Client: The target is a CopG family transcriptional regulator from Pseudomonas: MAKEGSIPKKTETLTLRLDPKTKYAIELLARSQKRTLAGAIEWAVERSLSSQMVDTVHGEQPLKTVVDETWYPDDLVGVATLGAHAPHLLNHHESCLWAVIKNTPVLYTELRDAQGKLIYMHQWAQGIIIARDLILEAGIVLSATGELEPIPAKKILELAGEDESFLTKILEEARQAVVPHGTK

The starting minibinder is: MIEIIESTDRVIIIRAVLPPEEKGEFIREVEEYLKSNPRLRGFVLDSIRWPEDGALVLTLRRR

Folding the sequences together gives this model.
Amino acid sequence: MAKEGSIPKKTETLTLRLDPKTKYAIELLARSQKRTLAGAIEWAVERSLSSQMVDTVHGEQPLKTVVDETWYPDDLVGVATLGAHAPHLLNHHESCLWAVIKNTPVLYTELRDAQGKLIYMHQWAQGIIIARDLILEAGIVLSATGELEPIPAKKILELAGEDESFLTKILEEARQAVVPHGTK
Amino acid sequence: MIEIIESTDRVIIIRAVLPPEEKGEFIREVEEYLKSNPRLRGFVLDSIRWPEDGALVLTLRRR
Repeated sequence: MAKEGSIPKKTETLTLRLDPKTKYAIELLARSQKRTLAGAIEWAVERSLSSQMVDTVHGEQPLKTVVDETWYPDDLVGVATLGAHAPHLLNHHESCLWAVIKNTPVLYTELRDAQGKLIYMHQWAQGIIIARDLILEAGIVLSATGELEPIPAKKILELAGEDESFLTKILEEARQAVVPHGTK
Repeated sequence: MIEIIESTDRVIIIRAVLPPEEKGEFIREVEEYLKSNPRLRGFVLDSIRWPEDGALVLTLRRR
């Protein structure tokens, strides 16, 4: 069995300017809990995630639920998932990427009822990963010009090694999720 | 409740009815299982569906 100690845990640096009293409070928190400064911050954030409520397309939920469902190794899959669930939490750059994905039916399909309530979502996560460069390029254009240039489904399907029937299947699955309202 | 809806050598479809707070961890667990199980070599998480009933439907596909 390979030794896991040779694969360092990925960490990232965050540099902050804090009110001196707040910095002191974090230091005391860390000492009282016998944690590093970073550990105390992570603990405090985790504790806050359960109490911070945010609006989502599925109703009000703890921010922890949103973080857990929208964190992905691929950041574009994460952006698409956050956009689908709670778009108001996206920053500007992410909002442009989400707009591209949302308006690319092979990557993302949704159904809404007559009142506009979201009742079904489908995300082709592998397609988003494969189409990364196309999505990033369209997002840059949208951010710079305000113009959304749709990505042709055929272009993404070709990259993924799929034919047109793949898109037809996605759309048919969405149609089968329709809730009856007195008609077929 | 976790159900295998379809299982072939190229496609696996999983339906899970879970509390909202468990959905994210379940997705991670599935992704880790794909990496660690040699019988599933080549499978990736292909698509995710969120039906209104609170279910999570994952399609795993072998490229």

Consultant: Every structure and outcome here is a prediction, with no measured affinity behind it.

Client: The first step is Val44Phe. In the binder's third strand, Val44 rests against the target's Gln126. What does a ring do there?

Consultant: Predicted affinity falls. Phe44 still lies against Gln126 and finds no new partner, so the extra bulk seems to buy nothing beside this polar residue. The starting design remains the incumbent.

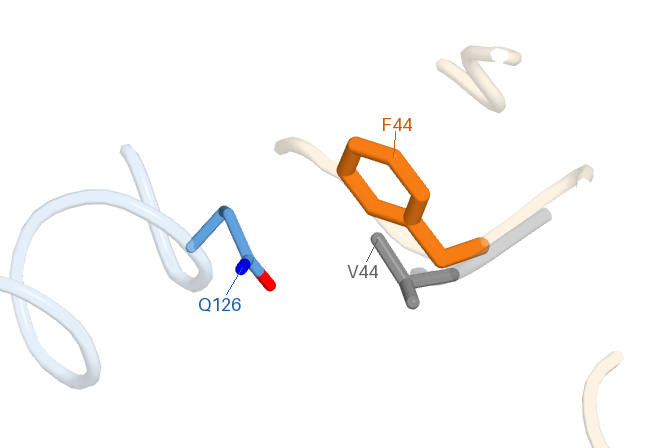
Val44Phe beside Gln126, with the binder's old side chain in gray, its new one in orange and target residues in blue. The close-ups each come from a single predicted structure, whose polar contacts are dashed; a bond that most other predictions lack is treated as absent in the text.

Client: Along the same strand, Asp46 hydrogen-bonds to the target's Trp124, touches Gln126 and pairs its backbone with Ala125 and Gln126. What about Asp46Phe?

Consultant: Predicted affinity falls sharply, and the binder can no longer be placed with confidence. Phenylalanine cannot make the side-chain hydrogen bond, and its ring may crowd the backbone pairing. Asp46 stays.

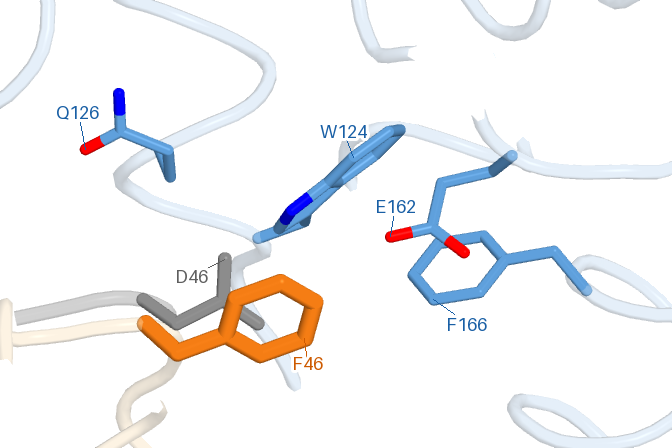
Asp46Phe with the target's Trp124, Gln126, Glu162 and Phe166.

Client: Glu31, in the binder's first helix, only grazes the target's Tyr72 and Pro73. How does Glu31Met fare?

Consultant: It raises predicted affinity and becomes the incumbent. Met31 settles against both rings. A flexible, nonpolar side chain probably suits them better than a carboxylate, which is costly to remove from water.

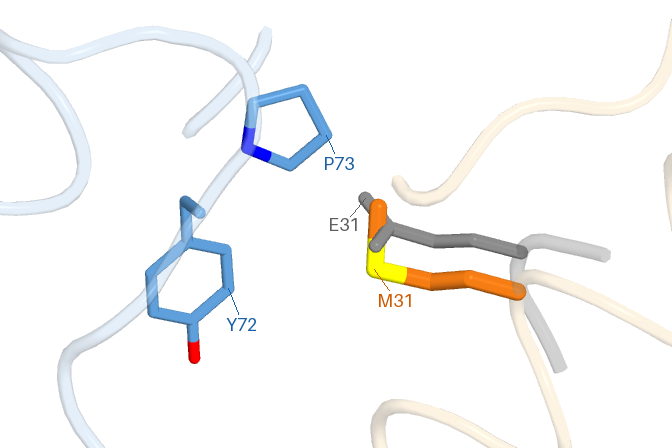
Glu31Met with the target's Tyr72 and Pro73.

Client: Next come Glu21Asp, Gly24Asn and Ile48Leu together. In the first helix, Glu21 brushes the target's Thr65, and Gly24 brushes Asp68 and Glu69. Ile48, in the third strand, lies on Tyr72 and pairs its backbone with Gln123.

Consultant: The combination brings a steep fall in predicted affinity and leaves the binding arrangement uncertain, so none of it is kept. Asn24 may need room that glycine left free, or leucine may fit the strand less well, but the mutations cannot be judged separately.

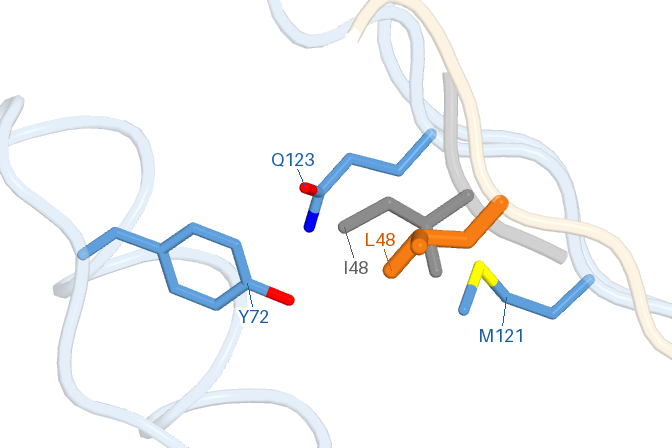
Ile48Leu with the target's Tyr72, Met121 and Gln123.

Client: Arg28, in the first helix, hydrogen-bonds to the target's backbone at Asp68 and Trp71 and leans on Tyr72. What follows from Arg28Ile?

Consultant: A large fall in predicted affinity, so arginine stays. Ile28 hardly reaches Asp68 and Trp71. Elsewhere, the binder's Leu45 loses a backbone hydrogen bond to Gln126, and its Trp50 loses a hydrogen bond to Glu69. A shorter side chain branched at its beta carbon may sit poorly here and shift the binder.

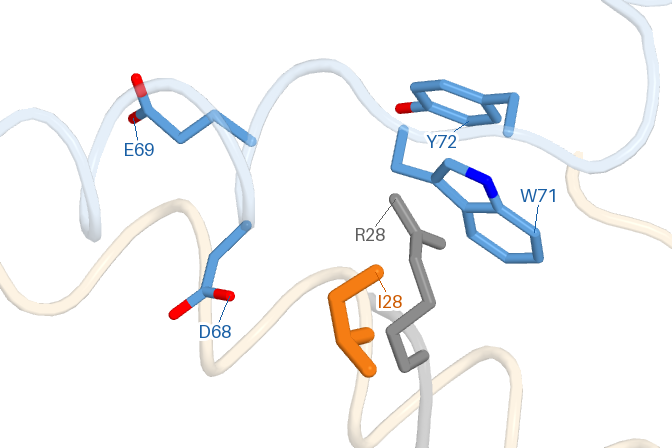
Arg28Ile with the target's Asp68, Glu69, Trp71 and Tyr72.

Client: In the binder's fourth strand, Arg61 makes only glancing contact with the target's Phe166. What does Arg61Trp do?

Consultant: Predicted affinity falls a long way, and no reliable placement emerges. So light an original contact does not explain this, though a rigid indole may be hard to accommodate. The incumbent stands.

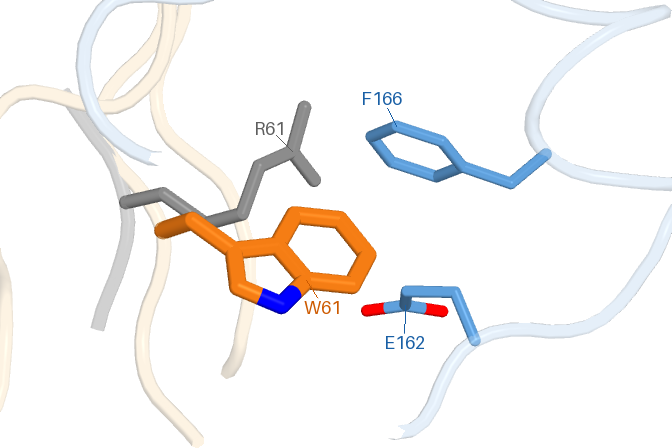
Arg61Trp with the target's Glu162 and Phe166.

Client: Now take Ile48Gly, Glu52Arg and Arg61Tyr. Ile48 and Arg61 have the contacts just described, while Glu52, in the loop after the third strand, touches the target's Ile119 and pairs with its backbone.

Consultant: Together they send predicted affinity far down, with no trustworthy model of the complex, and all are dropped. Glycine removes the side chain that covered Tyr72, but the charge reversal at 52 or the ring at 61 could also be responsible.

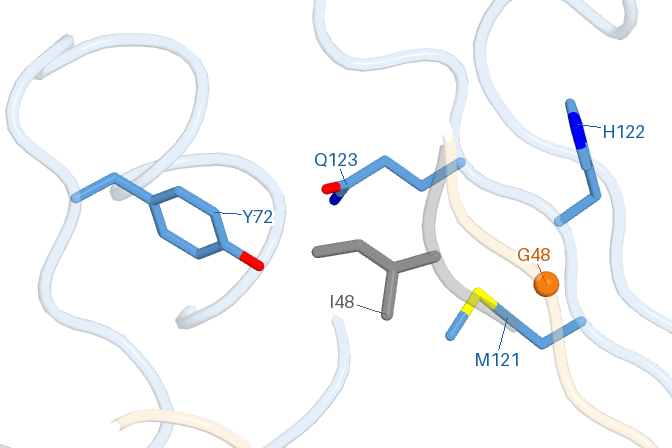
Ile48Gly with the target's Tyr72, Met121, His122 and Gln123.

Client: Back to Arg28, which holds the target's backbone at Asp68 and Trp71 and touches Tyr72. How about Arg28Val?

Consultant: Predicted affinity falls heavily, and the binder's position becomes unclear. Valine is beta-branched like isoleucine and shorter still, which supports the idea that this helical position needs reach and dislikes early branching. Arg28 is retained.

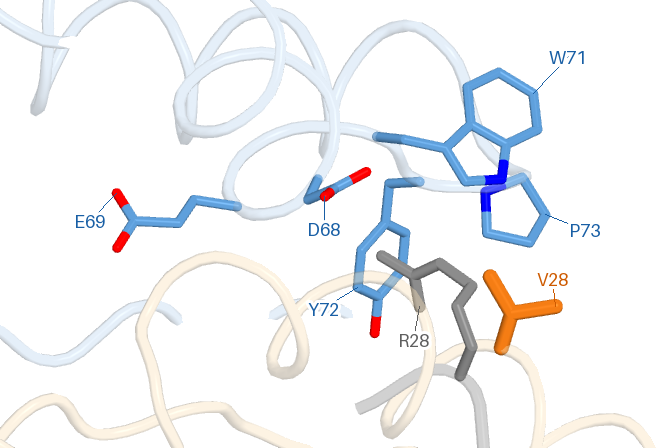
Arg28Val with the target's Asp68, Glu69, Trp71, Tyr72 and Pro73.

Client: Arg49, in the third strand, lies across the target's Tyr120 and His122 and forms a salt bridge with Glu173. What happens with Arg49Gly?

Consultant: Predicted affinity rises, making this the new incumbent. Gly49 merely skims Tyr120, Met121 and His122, but other binder residues adjust. Ile13 meets Glu173, Arg15 hydrogen-bonds to the backbone of Ala177, and Ser47 trades packing on His122 for a hydrogen bond, although Leu45 loses its backbone bond to Gln126. Perhaps the long, charged arginine kept the binder's sheet from settling against the target.

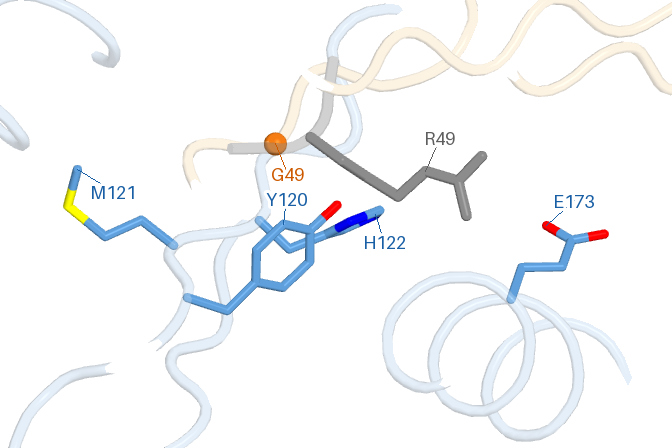
Arg49Gly with the target's Tyr120, Met121, His122 and Glu173.

Client: Glu21 now lightly touches the target's Thr65 and Asp68. Does Glu21Ala matter?

Consultant: Predicted affinity is essentially unchanged, so the incumbent stays. Ala21 keeps the same faint contacts, and the binder's Ile5 picks up Gln176. The glutamate apparently contributes little at this edge.

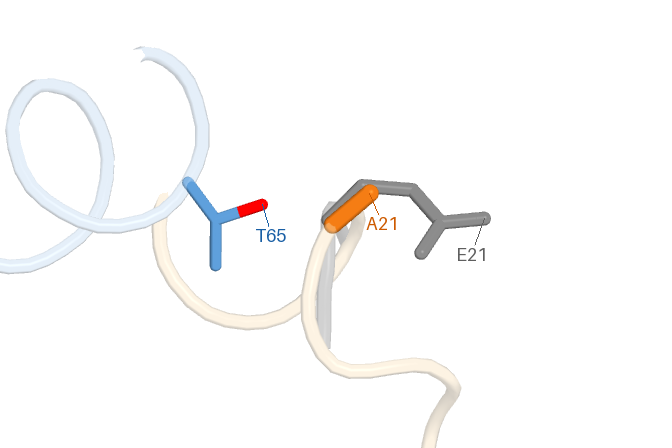
Glu21Ala with the target's Thr65.

Client: In this incumbent, Arg28 still hydrogen-bonds to the target's backbone at Asp68 and Trp71. What of Arg28Met?

Consultant: Predicted affinity holds about level, and the mutation is not adopted. Met28 lies against Trp71 and Pro73. The binder's Met31 and Leu45 gain contact with Tyr72 as Ile27 loses it, and Glu3 meets His181. The hydrogen bonds therefore look replaceable by packing, provided the side chain is long and flexible.

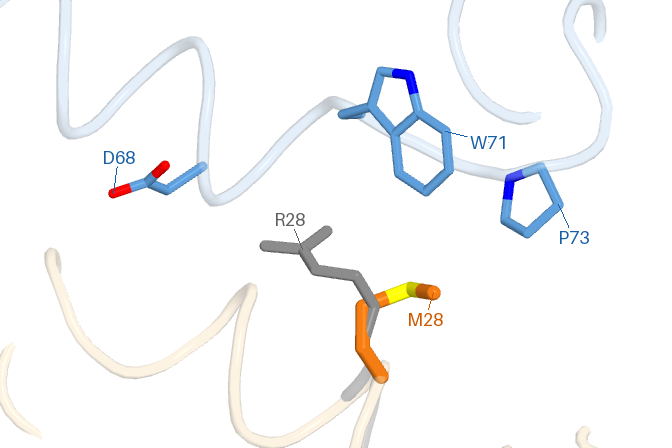
Arg28Met with the target's Asp68, Trp71 and Pro73.

Client: Lys23, in the first helix, rests on the target's Glu69. What comes of Lys23Arg?

Consultant: No real change in predicted affinity, so lysine remains. Arg23 keeps the contact and adds a salt bridge with Glu69, while the binder's Ile5 touches Gln176. The charge pair may gain only about as much as it costs in lost hydration.

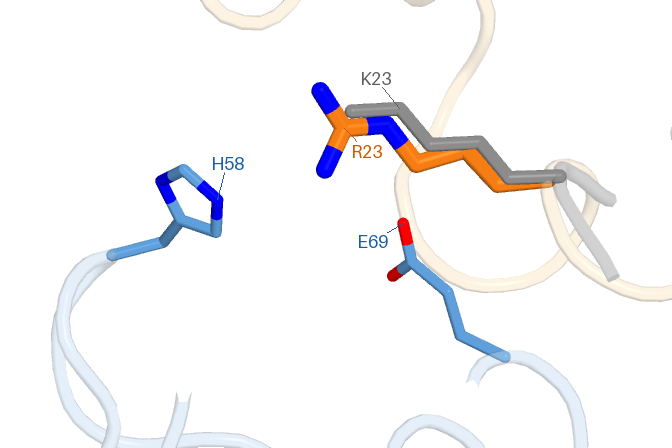
Lys23Arg with the target's His58 and Glu69.

Client: The binder's C-terminal Arg63 hydrogen-bonds to the target's Ala160 backbone and forms a salt bridge with Glu162. And with Arg63Asn?

Consultant: Predicted affinity stays much the same, as does the incumbent. Asn63 has no lasting contact with the target, which suggests that those bonds, made from a probably mobile chain end, were worth little.

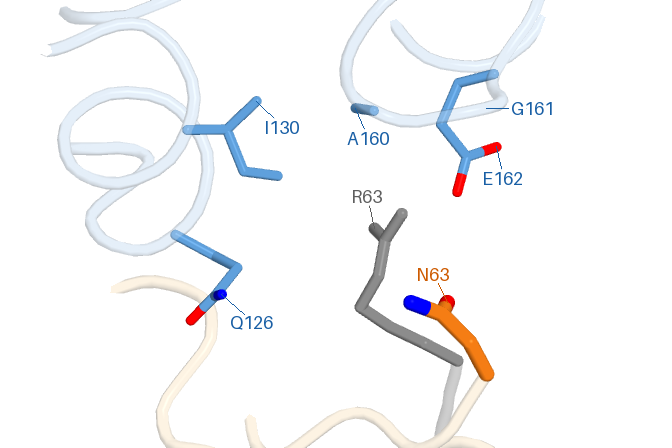
Arg63Asn with the target's Gln126, Ile130, Ala160, Gly161 and Glu162.

Client: Trp50, in the third strand, sits among the target's Thr81, His85, Met121 and Gln123, hydrogen-bonds to Glu69 and pairs its backbone with Met121. How does Trp50Phe compare?

Consultant: It lowers predicted affinity, so tryptophan stays. Phe50 keeps the packing partners and backbone pairing but cannot donate a hydrogen bond to Glu69. The binder's Lys23 forms a salt bridge with that glutamate, Pro20 meets Thr65 and Ile5 meets Gln176, without making up the loss. The pocket seems to favor the indole's size and its NH group.

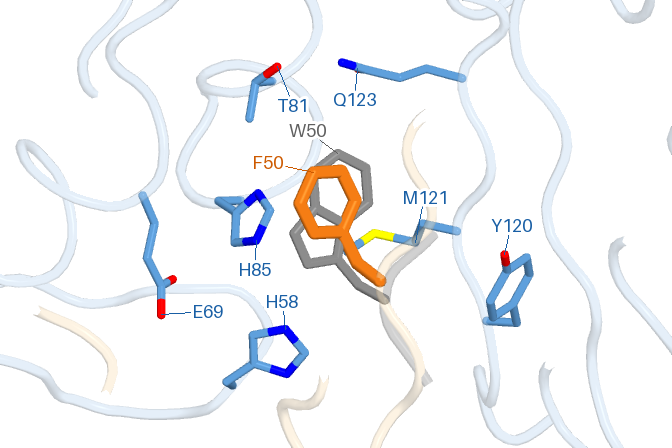
Trp50Phe with the target's His58, Glu69, Thr81, His85, Tyr120, Met121 and Gln123.

Client: Gly49 has just its faint contact with the target's Tyr120, Met121 and His122. What does Gly49Leu give?

Consultant: About the same predicted affinity, and glycine is kept. Leu49 nestles against Tyr120, His122, Ala174 and Val178. The binder's Ser47 gains packing on His122 and Trp124, while Pro51 loses Tyr120. Since leucine fits, the earlier gain probably came from removing arginine rather than from anything special about glycine.

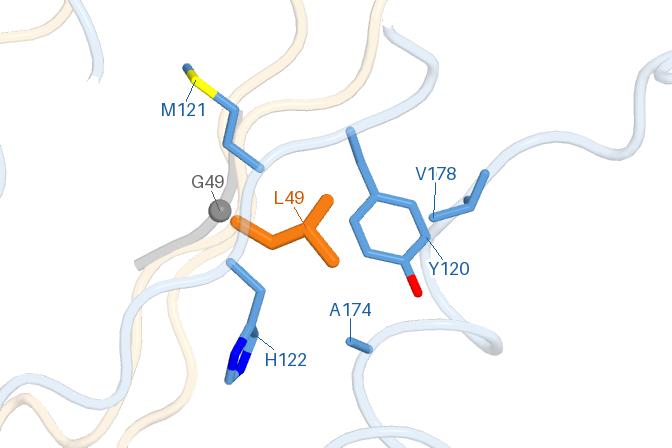
Gly49Leu with the target's Tyr120, Met121, His122, Ala174 and Val178.

Client: Glu3, in the binder's first strand, just brushes the target's His181. What is the effect of Glu3Ala?

Consultant: Predicted affinity hardly moves, and the incumbent is unchanged. Ala3 makes no persistent contact, so this position appears peripheral.

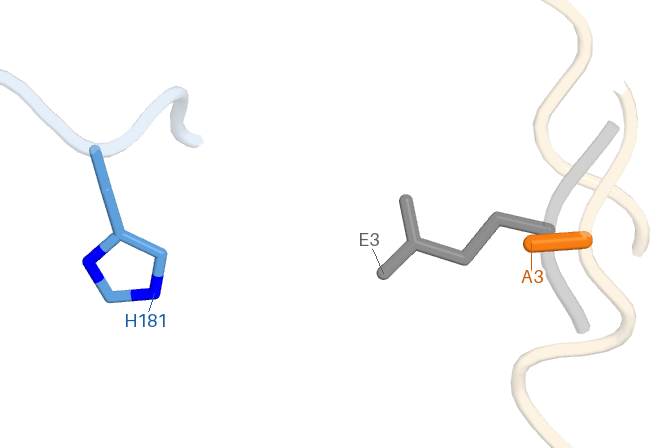
Glu3Ala with the target's His181.

Client: Consider Arg15His, Arg28Leu and Asp46Thr together. Arg15, in the second strand, hydrogen-bonds to the target's backbone at Ala177, as Arg28 does at Asp68 and Trp71. Asp46 bonds to Trp124 and pairs with Ala125 and Gln126.

Consultant: Predicted affinity falls, and the set is discarded. His15 only grazes Ala177 and His181, Leu28 lies on Trp71 and Pro73, and Thr46 keeps the backbone pairing but loses the bond to Trp124. Elsewhere, the binder's Ile5, Met31 and Ser47 gain packing, while Val44 leaves Gln126. The lost hydrogen bonds may outweigh those gains, though no single mutation can be blamed.

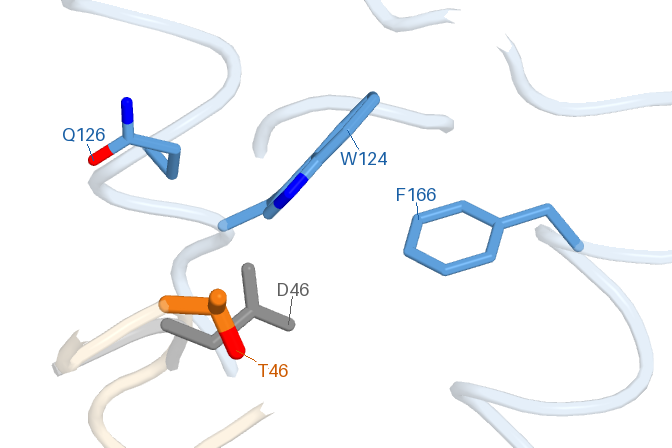
Asp46Thr with the target's Trp124, Gln126 and Phe166.

Client: What about Arg39Asp, Pro51Val and Glu52Phe? Arg39 is in a loop with no regular target contact. Pro51 ends the third strand against the target's Tyr120, and Glu52 forms a salt bridge with Lys117 besides touching and pairing with Ile119.

Consultant: Predicted affinity rises, and this becomes the incumbent. Asp39 stays clear of the target, and Val51 touches both Tyr120 and Ala177. Phe52 gives up the salt bridge but keeps the backbone pairing and tucks among Val57, His58, Leu118, Ile119, Tyr120 and Met121. Meanwhile, the binder's Arg61 loses its packing on Phe166 and a salt bridge with Glu173, but also moves away from the like-charged Lys169. Filling the largely nonpolar site around Phe52 is a plausible explanation, although the mutations were not tested apart.

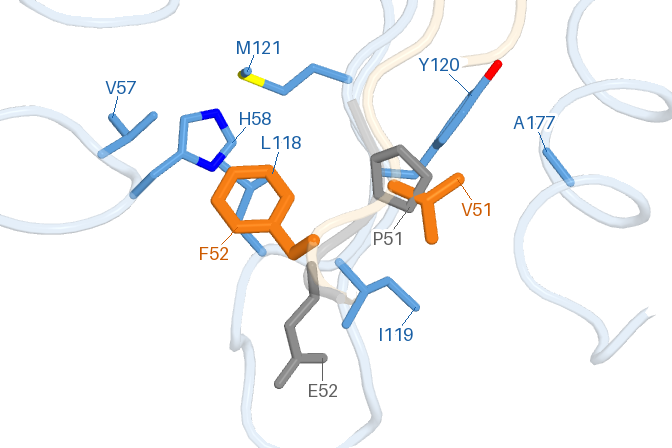
Glu52Phe and Pro51Val with the target's Val57, His58, Leu118, Ile119, Tyr120, Met121 and Ala177.

Client: Which design is best overall?

Consultant: That incumbent, which carries Glu31Met, Arg39Asp, Arg49Gly, Pro51Val and Glu52Phe. Its predicted affinity is far above the starting design's, and its interface is modelled with confidence. Its sequence is: MIEIIESTDRVIIIRAVLPPEEKGEFIREVMEYLKSNPDLRGFVLDSIGWVFDGALVLTLRRR

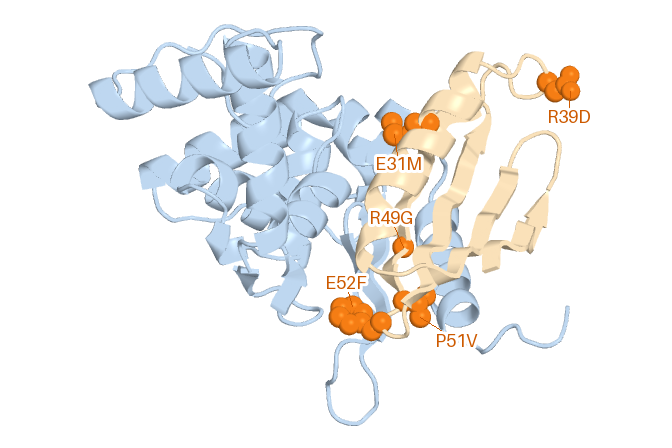
The whole final complex, with the target pale blue, the binder pale orange and side chains that differ from the start shown as orange spheres.

Client: So what does this target want from a binder?

Consultant: The predictions favor a strand that pairs with the target's backbone from Ile119 to Gln126, through binder positions 46, 48, 50 and 52. Along it, they favor aspartate at 46 to bond with Trp124, isoleucine at 48 against Tyr72, and tryptophan at 50 to fill its pocket and reach Glu69. Glycine or leucine suits 49. Valine at 51 and phenylalanine at 52 look useful, though their support comes from a combined step.

In the binder's first helix, the predictions favor nonpolar cover for the target's Tyr72 and Pro73, supplied by Ile27 and Met31, and a long, flexible arginine or methionine at 28.

They argue against beta-branched residues at 28, arginine at 49, a smaller ring at 50, phenylalanine at 44 or 46, and tryptophan at 61. Adding a salt bridge at 23 or removing one at 63 changes predicted affinity little, so backbone pairing and well-fitted packing appear to matter more than charge pairs at the rim.